Target, a halobacterial output domain-containing protein from Halobacteriales: MSSTARDRPQSAHVFVRTEHESLSDTVVRAVSTASGLAATPSSDADLSLDPLYTVIDPDALDTMFAGGAGAGTVTFDYHGYTVTAHGSGRVVLDA

Starting antibody Fv: VH: EVQLVESGGGLVKPGGSLKLSCTASGFTFSDYSMSWVRQTPEKRLEWVAFIFPNVEKEYYPDTVKGRFTISRDNAENTLYLQMSSLKSEDTAIYYCARGKGGELDYWGLGTTLTVSS VL: DIQMTQSPSSLSASLGGRVTITCKASQDLYNRLAWYQHKPGKGPRLLIHYASKLEPGIPSRFSGSGSGRDYSFSISNLEPEDVATYYCLQRGGGYSFGAGTKLELK

This is the structural model for those sequences.
């Protein structure tokens, strides 16, 4: 019983940029969802992400990848995940 | 005061190589993305290279990919553009520009590259 | 690559008048569009970012508007120093410029 859910690999989560968000927003949403931490500070501030700009320039990320035409990727560490952001709008998290 | 000073332009034959430099002052260079943008003789502006401030990642349009290499030396506050396999179409005034919030908010005065037989 | 269509290519207008320049993108930019003024012998000067936000120190007679793929830039109360070439720049995916609009006074 204990082996079924907890022994399952937690190696990657895949998130796709929606029509109304930027790639940097997708990264924040992905890590917020995977970690359970709030995307922005609130009255419960102990449970929020560090700002994304501490690990990567979000506007540079959005400028170079937001059009969806890029074939490239960029990889960085954020909140214990290895984050790979794709020019296609895909964000892959590896723990 | 933000200043960007380009240098290294000149006259080069087709197939040749040249390295441009841009010295930055008045801001913390390592915090900003940087770009090279050129103005053709026809007065069109064309972005030609981009570099992140804090990850090893660079971008180029297809027109220069494989021929141009952007790099930076954050200790020397200097941006570079190494150009090779130069073509007559590369003749332009080359500007370096600072990225702030993704906008190109400060530009130098430019340095001129002429590629001619 | 995002294609930018800027029009018109040139304008002639009277001192104190108003002009409007347009840029159309091949895809949605999500307001990641800027307007620049360029005079010979100088670097381009950022006037408007995020489609409509005026840069500090830029006179309020400059304005920008639009969304999606369609963007406009206007200068009211034209002054002699406004003689320049104007460019839009998208940053919705890489950087690409409109072809430019040369503004002259009559």
């Amino acid at each position: 019983m204990s082996s079924t859910a907890r022994d399952r690999p937690q190696s990657a989560h895949v998130f796709v940029r929606t029509e109304h968000e930027s790639l940097s927003d997708t990264v924040v949403r992905a890590v917020s969802t995977a970690s359970g931490l709030a995307a922005t500070p609130s009255s419960d501030a102990d449970l929020s992400l560090d700002p994304l700009y501490t690990v990567i320039d979000p506007d540079a990320l959005d400028t170079m990848f937001a059009g969806g035409a890029g074939a490239g990727t960029v990889t960085f560490d954020y909140h214990g995940y290895t984050v790979t952001a794709h020019g296609s709008g895909r964000v892959v998290l590896d723990a | 005061e933000v200043q960007l000073v380009e240098s290294g332009g000149g006259l080069v034959k087709p197939g040749g190589s040249l390295k441009l430099s841009c010295t930055a002052s008045g801001f913390t260079f390592s915090d900003y993305s940087m770009s090279w943008v050129r103005q053709t003789p026809e007065k069109r502006l064309e972005w030609v290279a981009f570099i992140f401030p804090n990850v090893e990642k660079e971008y180029y349009p297809d027109t220069v990919k494989g021929r141009f290499t952007i790099s930076r030396d954050n200790a020397e506050n200097t941006l570079y553009l190494q150009m090779s396999s130069l073509k007559s179409e590369d003749t332009a005034i080359y500007y370096c520009a600072r990225g702030k919030g993704g906008e190109l908010d400060y530009w130098g005065l430019g340095t001129t590259l002429t590629v001619s037989s | 690559d995002i294609q930018m269509t800027q029009s018109p290519s040139s304008l002639s207008a009277s001192l104190g008048g108003r002009v409007t320049i347009t840029c159309k993108a091949s895809q949605d930019l999500y307001n990641r569009l800027a307007w620049y003024q360029h005079k010979p012998g100088k670097g381009p000067r950022l006037l408007i970012h995020y489609a409509s936000k005026l840069e500090p120190g830029i006179p309020s007679r400059f304005s920008g508007s639009g969304s999606g793929r369609d963007y406009s830039f206007s200068i009211s109360n034209l002054e002699p120093e406004d003689v320049a070439t104007y460019y839009c720049l998208q940053r919705g995916g890489g950087y690409s410029f409109g072809a430019g609009t040369k503004l002259e006074l009559k």

The site considered here covered target residues Y53 to A66, mostly helical, along with A71 and a strand from T73 to F76. It mixed acidic side chains (D57, D59, D62) with nonpolar ones such as I56, A60, M64, F65 and V74.

All structures and outcomes came from computer prediction, and real binding may differ. Residues are numbered sequentially along each chain, not by an antibody scheme. Each candidate was made from the best design so far, called the working design.

## Candidate 1: CDR-L3

VL Y95->F was predicted to make the antibody a weaker binder than the starting design. Phenylalanine kept the ring and removed the hydroxyl. Neither antibody could be placed reliably on the target, so no contact explained the loss.

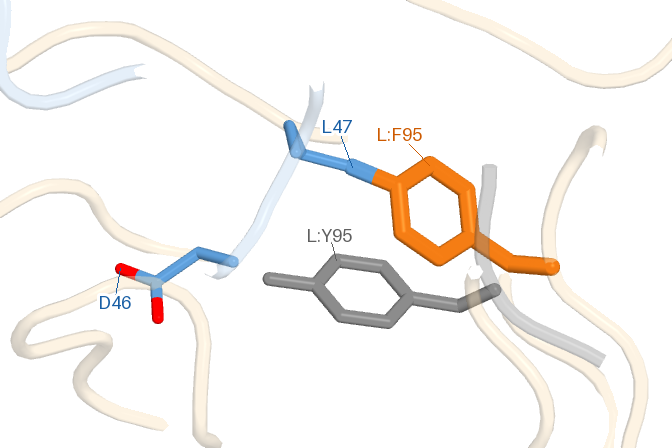
VL Y95->F near target D46 and L47, with the old binder laid onto the new pose (in close-ups, the old side chain is gray, the new one orange and target residues blue). Only one of the repeated predictions is pictured each time, with dashes for its possible hydrogen bonds; only those that persist from model to model count as bonds in the text.

## Candidate 2: CDR-H1 and CDR-L1

The computed effect of VH S33->K / VL Y30->E was a reduction in binding. Two neutral side chains became charged, but the binding mode remained uncertain and neither could be singled out.

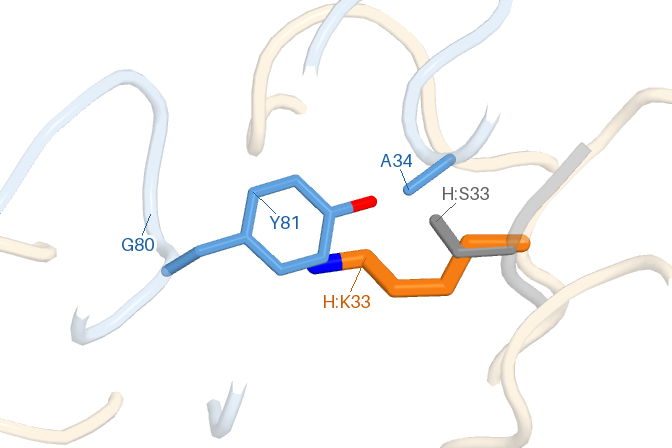
VH S33->K near target A34, G80 and Y81, with the old binder laid onto the new pose.

## Candidate 3: CDR-L3

Following VL Y95->W, the target was expected to be bound less well than by the working design. The larger ring gave no dependable pose either. Tyrosine stayed, having outperformed both aromatic alternatives.

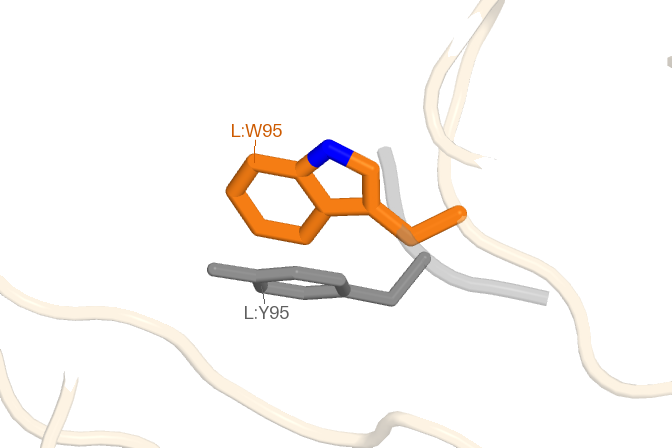
VL Y95->W, with the old binder laid onto the new pose and no target residue close enough to draw.

## Candidate 4: CDR-H2 and CDR-L3

VH F50->G / VL G94->Y was tried, and modelled binding dropped. One loop lost an aromatic ring while another gained one. There was still no trustworthy interface to interpret, and the starting sequence remained the working design.

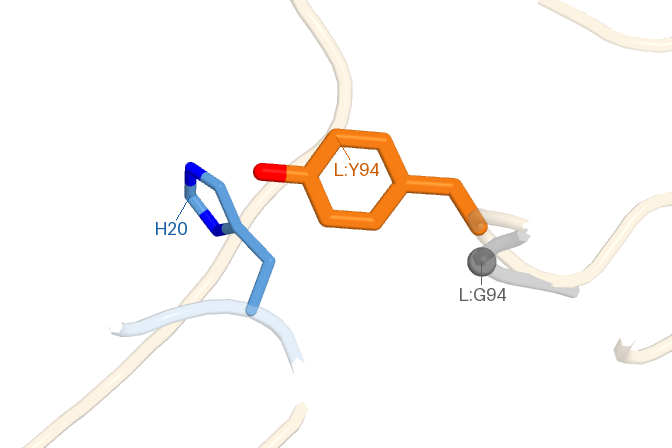
VL G94->Y near target H20, with the old binder laid onto the new pose.

## Candidate 5: CDR-H3

VH G101->R / VH G102->A was predicted to enhance affinity. A defined pose emerged, with both new side chains resting against target D59. Arginine plausibly suited this acidic patch, and replacing two flexible glycines may have steadied the loop. Their contributions could not be separated, and both were carried forward.

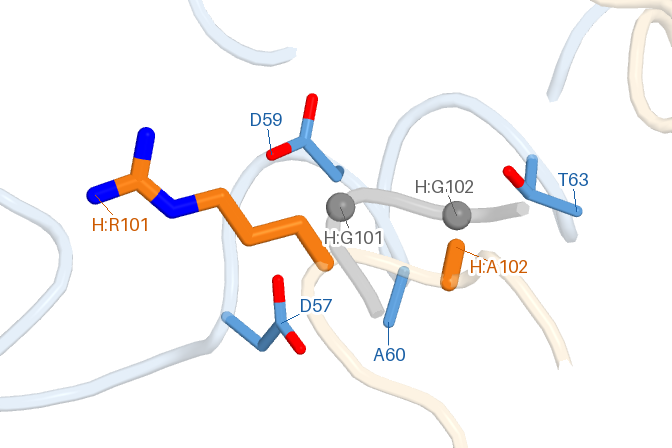
VH G101->R / VH G102->A with target D57, D59, A60 and T63.

## Candidate 6: CDR-L3

Introduced into the working design, VL G92->Y produced a predicted gain in binding. The tyrosine only brushed target D62, T63 and A66, much as glycine had brushed target D62, A66 and G67.

Elsewhere, VH R101 gained a salt bridge and a backbone hydrogen bond to target D57, while VL R91 lost a hydrogen bond and packing with target T63. The benefit may therefore have been indirect, through a shift in how the loops sat. The mutation was kept.

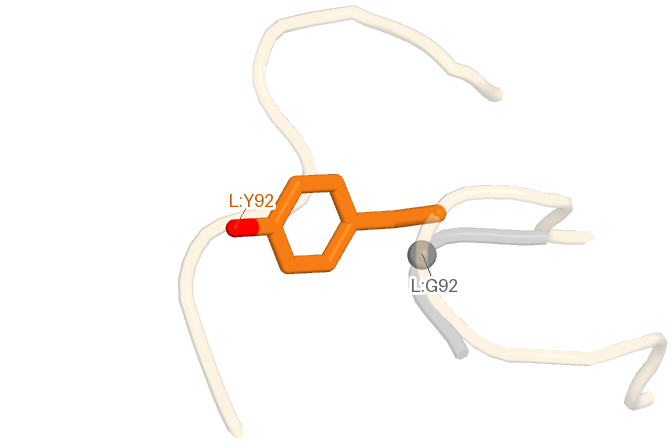
VL G92->Y, with no target residue close enough to draw.

## Candidate 7: CDR-H2 and CDR-H3

VH F52->L / VH R101->Y made the antibody a far weaker binder in the model. VH F52 had packed against target I56 and A60, whereas leucine only grazed these and target V74. VH R101 had formed salt bridges with target D57 and D59, hydrogen-bonded to D57 and lain against P58 and D59. Tyrosine retained only the D59 packing.

A new salt bridge from VL R91 to target D59 did not compensate. Poorer charge pairing and looser nonpolar packing were both plausible causes, and the pair was discarded.

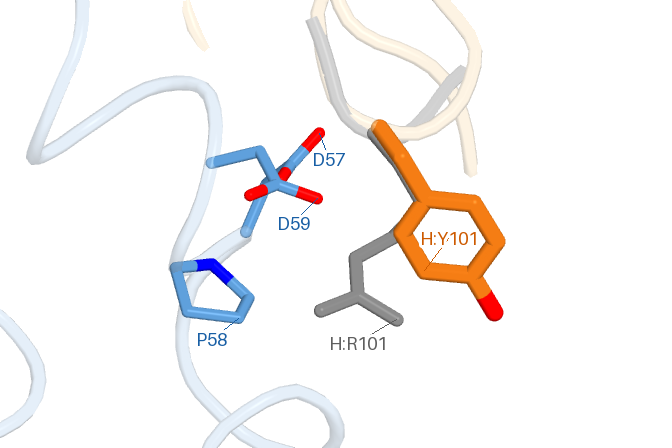
VH R101->Y with target D57, P58 and D59.

## Candidate 8: CDR-H2

The predicted effect of VH F50->L / VH V55->P was a large reduction in binding. VH F50 had covered target A60 and M64, and VH V55 had met target V74, but the candidate had no reliable pose. Leucine may have filled the space less well, or proline may have distorted the loop. Neither was kept.

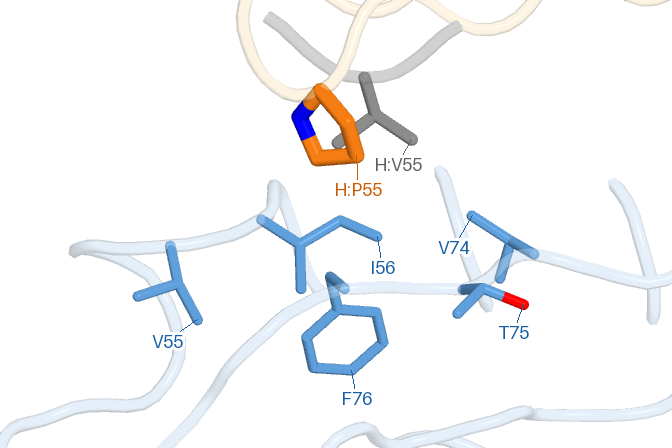
VH V55->P with target V55, I56, V74, T75 and F76.

## Candidate 9: CDR-L1 and CDR-L3

Following VL R32->K / VL G94->L, the target was expected to be bound better. VL L94 preserved glycine's backbone-to-backbone hydrogen bond with target T63 and added packing against target M64, a natural partner for a nonpolar side chain. VL K32 just reached target D62, where arginine had made no lasting contact.

VH Y59 also gained contact with target A71, and VL R91 formed a salt bridge to target D59, although VH R101 lost its bridge to target D57. Covering the methionine was a plausible but unisolated source of the gain. Both mutations joined the working design.

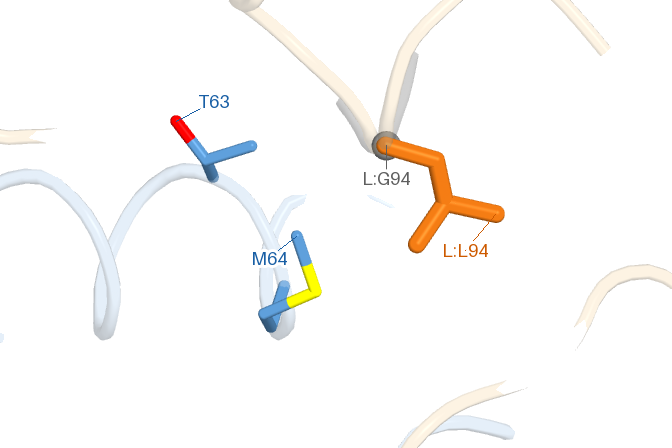
VL G94->L with target T63 and M64.

## Candidate 10: CDR-H2

VH N54->R was tried, and modelled binding held roughly steady. Asparagine had no consistent partner, and the longer arginine only skimmed target T54, apparently too lightly to matter. The working design was unchanged.

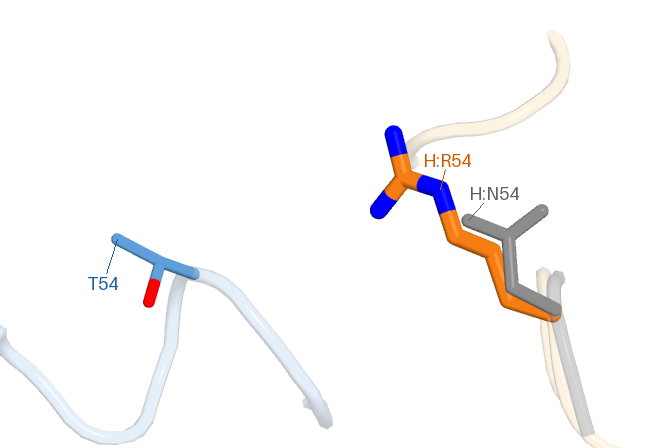
VH N54->R with target T54.

## Candidate 11: CDR-H3 and CDR-L3

VH A102->Q / VL R91->P / VL Y92->M was predicted to lower affinity sharply. VH A102 had sat against target D59 and A60, with a backbone hydrogen bond to target D57. VL R91 had supplied a salt bridge to target D59 and a backbone hydrogen bond to target T63, while VL Y92 had made only glancing contacts.

The candidate could not be placed with confidence and was dropped. Glutamine may have crowded a tight space, and proline lacks both arginine's charge and a backbone NH, but no single cause was established.

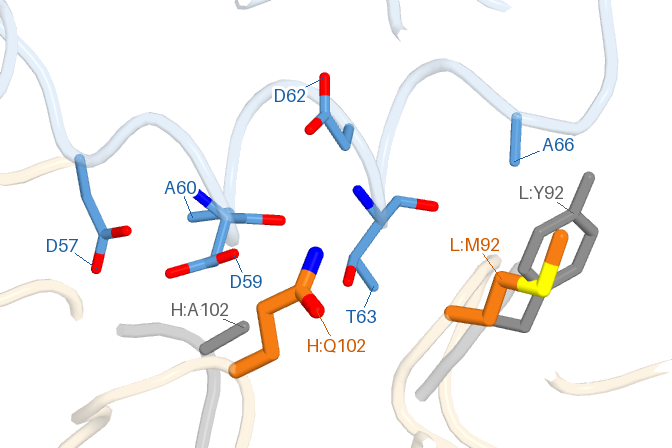
VH A102->Q / VL Y92->M laid onto the earlier pose, with target D57, D59, A60, D62, T63 and A66.

## Candidate 12: CDR-H1, CDR-H2 and CDR-L3

Introduced together, VH S33->T / VH Y59->A / VL R91->K produced a large loss in predicted binding. VH Y59 had lain against target M64, F65 and A71 and hydrogen-bonded to the A71 backbone, whereas alanine scarcely reached M64. VL K91 kept the backbone hydrogen bond to target T63 but, despite its charge, lost the salt bridge to target D59.

VH K57 and VL Y95 also lost packing with target T73 and M64, respectively. These losses apparently outweighed closer contact from VH T33 to target D57 and from VH F52 to target M64. The set was rejected.

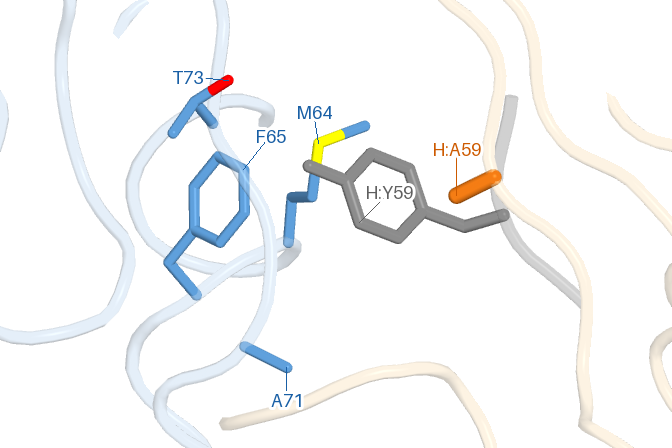
VH Y59->A with target M64, F65, A71 and T73.

## Candidate 13: CDR-H2 and CDR-L3

VH E56->S / VL R91->N rendered the antibody a much weaker binder in the model. The pose became uncertain, and neither mutation was kept. Since VH E56 had no stable target contact, the likelier cause was VL N91, whose short, neutral side chain could not replace the salt bridge to target D59.

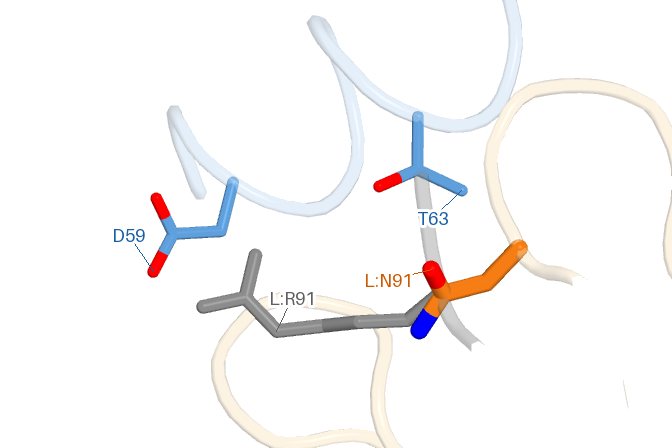
VL R91->N with target D59 and T63.

## Candidate 14: CDR-H2

The computed effect of VH F50->Y / VH Y59->S was about neutral. VH Y50 covered target A60 and M64 as phenylalanine had. VH S59 gave up target F65 and A71 and only grazed M64, and VL L94 lost its hydrogen bond to target T63.

Neighbours appeared to compensate: VH K57 picked up target F65 and the hydrogen bond to the A71 backbone, while VH F52 reached target M64. VH Y59 thus seemed replaceable in this setting, but the working design stayed as it was.

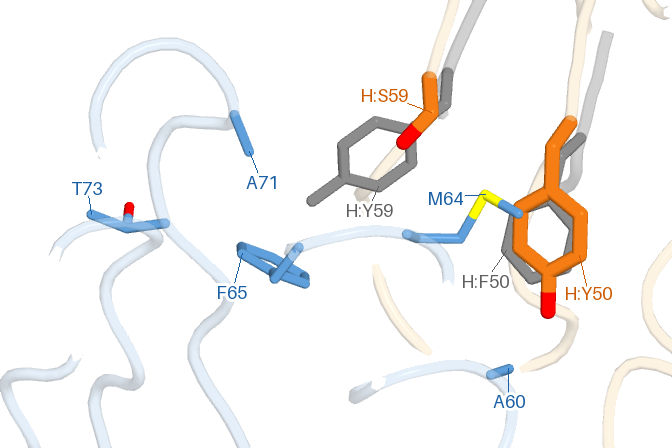
VH F50->Y / VH Y59->S with target A60, M64, F65, A71 and T73.

## Candidate 15: CDR-H1 and CDR-H2

Following VH S33->D / VH P53->A / VH N54->R, the target was expected to be bound better. Unlike asparagine, VH R54 settled against target T54 and V55. VH position 53 had no regular contact before or after. VH D33 put a negative charge beside target D57, which serine had only brushed, and backbone hydrogen bonds from VH A102 to target D57 and VL L94 to target T63 disappeared.

These contacts did not fully explain the gain. Because VH N54->R alone had been about neutral, its companions probably mattered, perhaps because removing proline let the arginine approach. All three were kept.

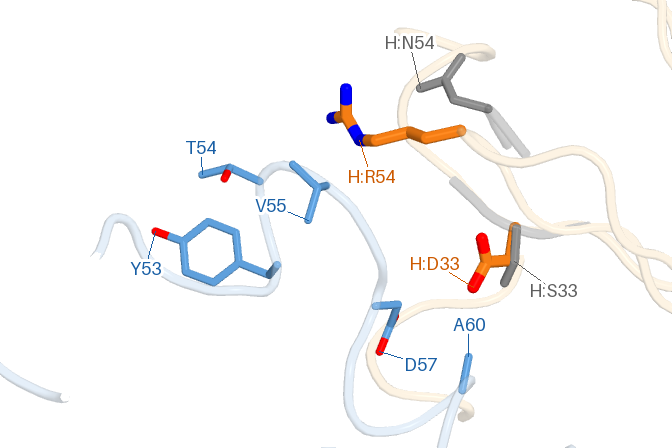
VH S33->D / VH N54->R with target Y53, T54, V55, D57 and A60.

## What the predictions favored

The best design overall: VH: EVQLVESGGGLVKPGGSLKLSCTASGFTFSDYDMSWVRQTPEKRLEWVAFIFARVEKEYYPDTVKGRFTISRDNAENTLYLQMSSLKSEDTAIYYCARGKRAELDYWGLGTTLTVSS VL: DIQMTQSPSSLSASLGGRVTITCKASQDLYNKLAWYQHKPGKGPRLLIHYASKLEPGIPSRFSGSGSGRDYSFSISNLEPEDVATYYCLQRYGLYSFGAGTKLELK

It carried VH S33->D / P53->A / N54->R / G101->R / G102->A and VL R32->K / G92->Y / G94->L. Its predicted binding was far better than at the start, with a confidently modelled interface.

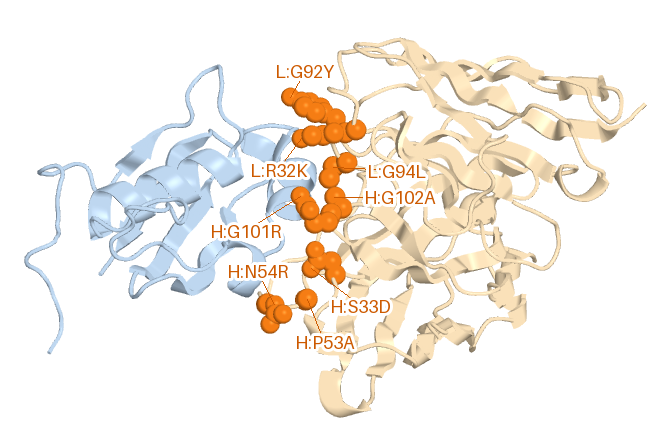
The final complex, with the target pale blue, the binder pale orange and side chains that differ from the start as orange spheres.

The predictions favored arginines at VH 101 and VL 91, both paired with target D59, beside a small alanine at VH 102. They also favored aromatic or nonpolar cover for target M64, supplied by VH F50, VH Y59, VL L94 and VL Y95, with VH F52 against target I56, A60 and L61. Around this core, VH V55 and VH K57 met the target strand, VH R54 reached target T54 and V55, and VL Y92 rested on target A66.

Changes to avoid, though tested only in combinations, included replacing either central arginine (even with lysine at VL 91), enlarging VH A102, swapping VH F50 or F52 for leucine, and placing proline at VH 55. Shortening VH Y59 was tolerated only in the candidate where neighbours took over its contacts.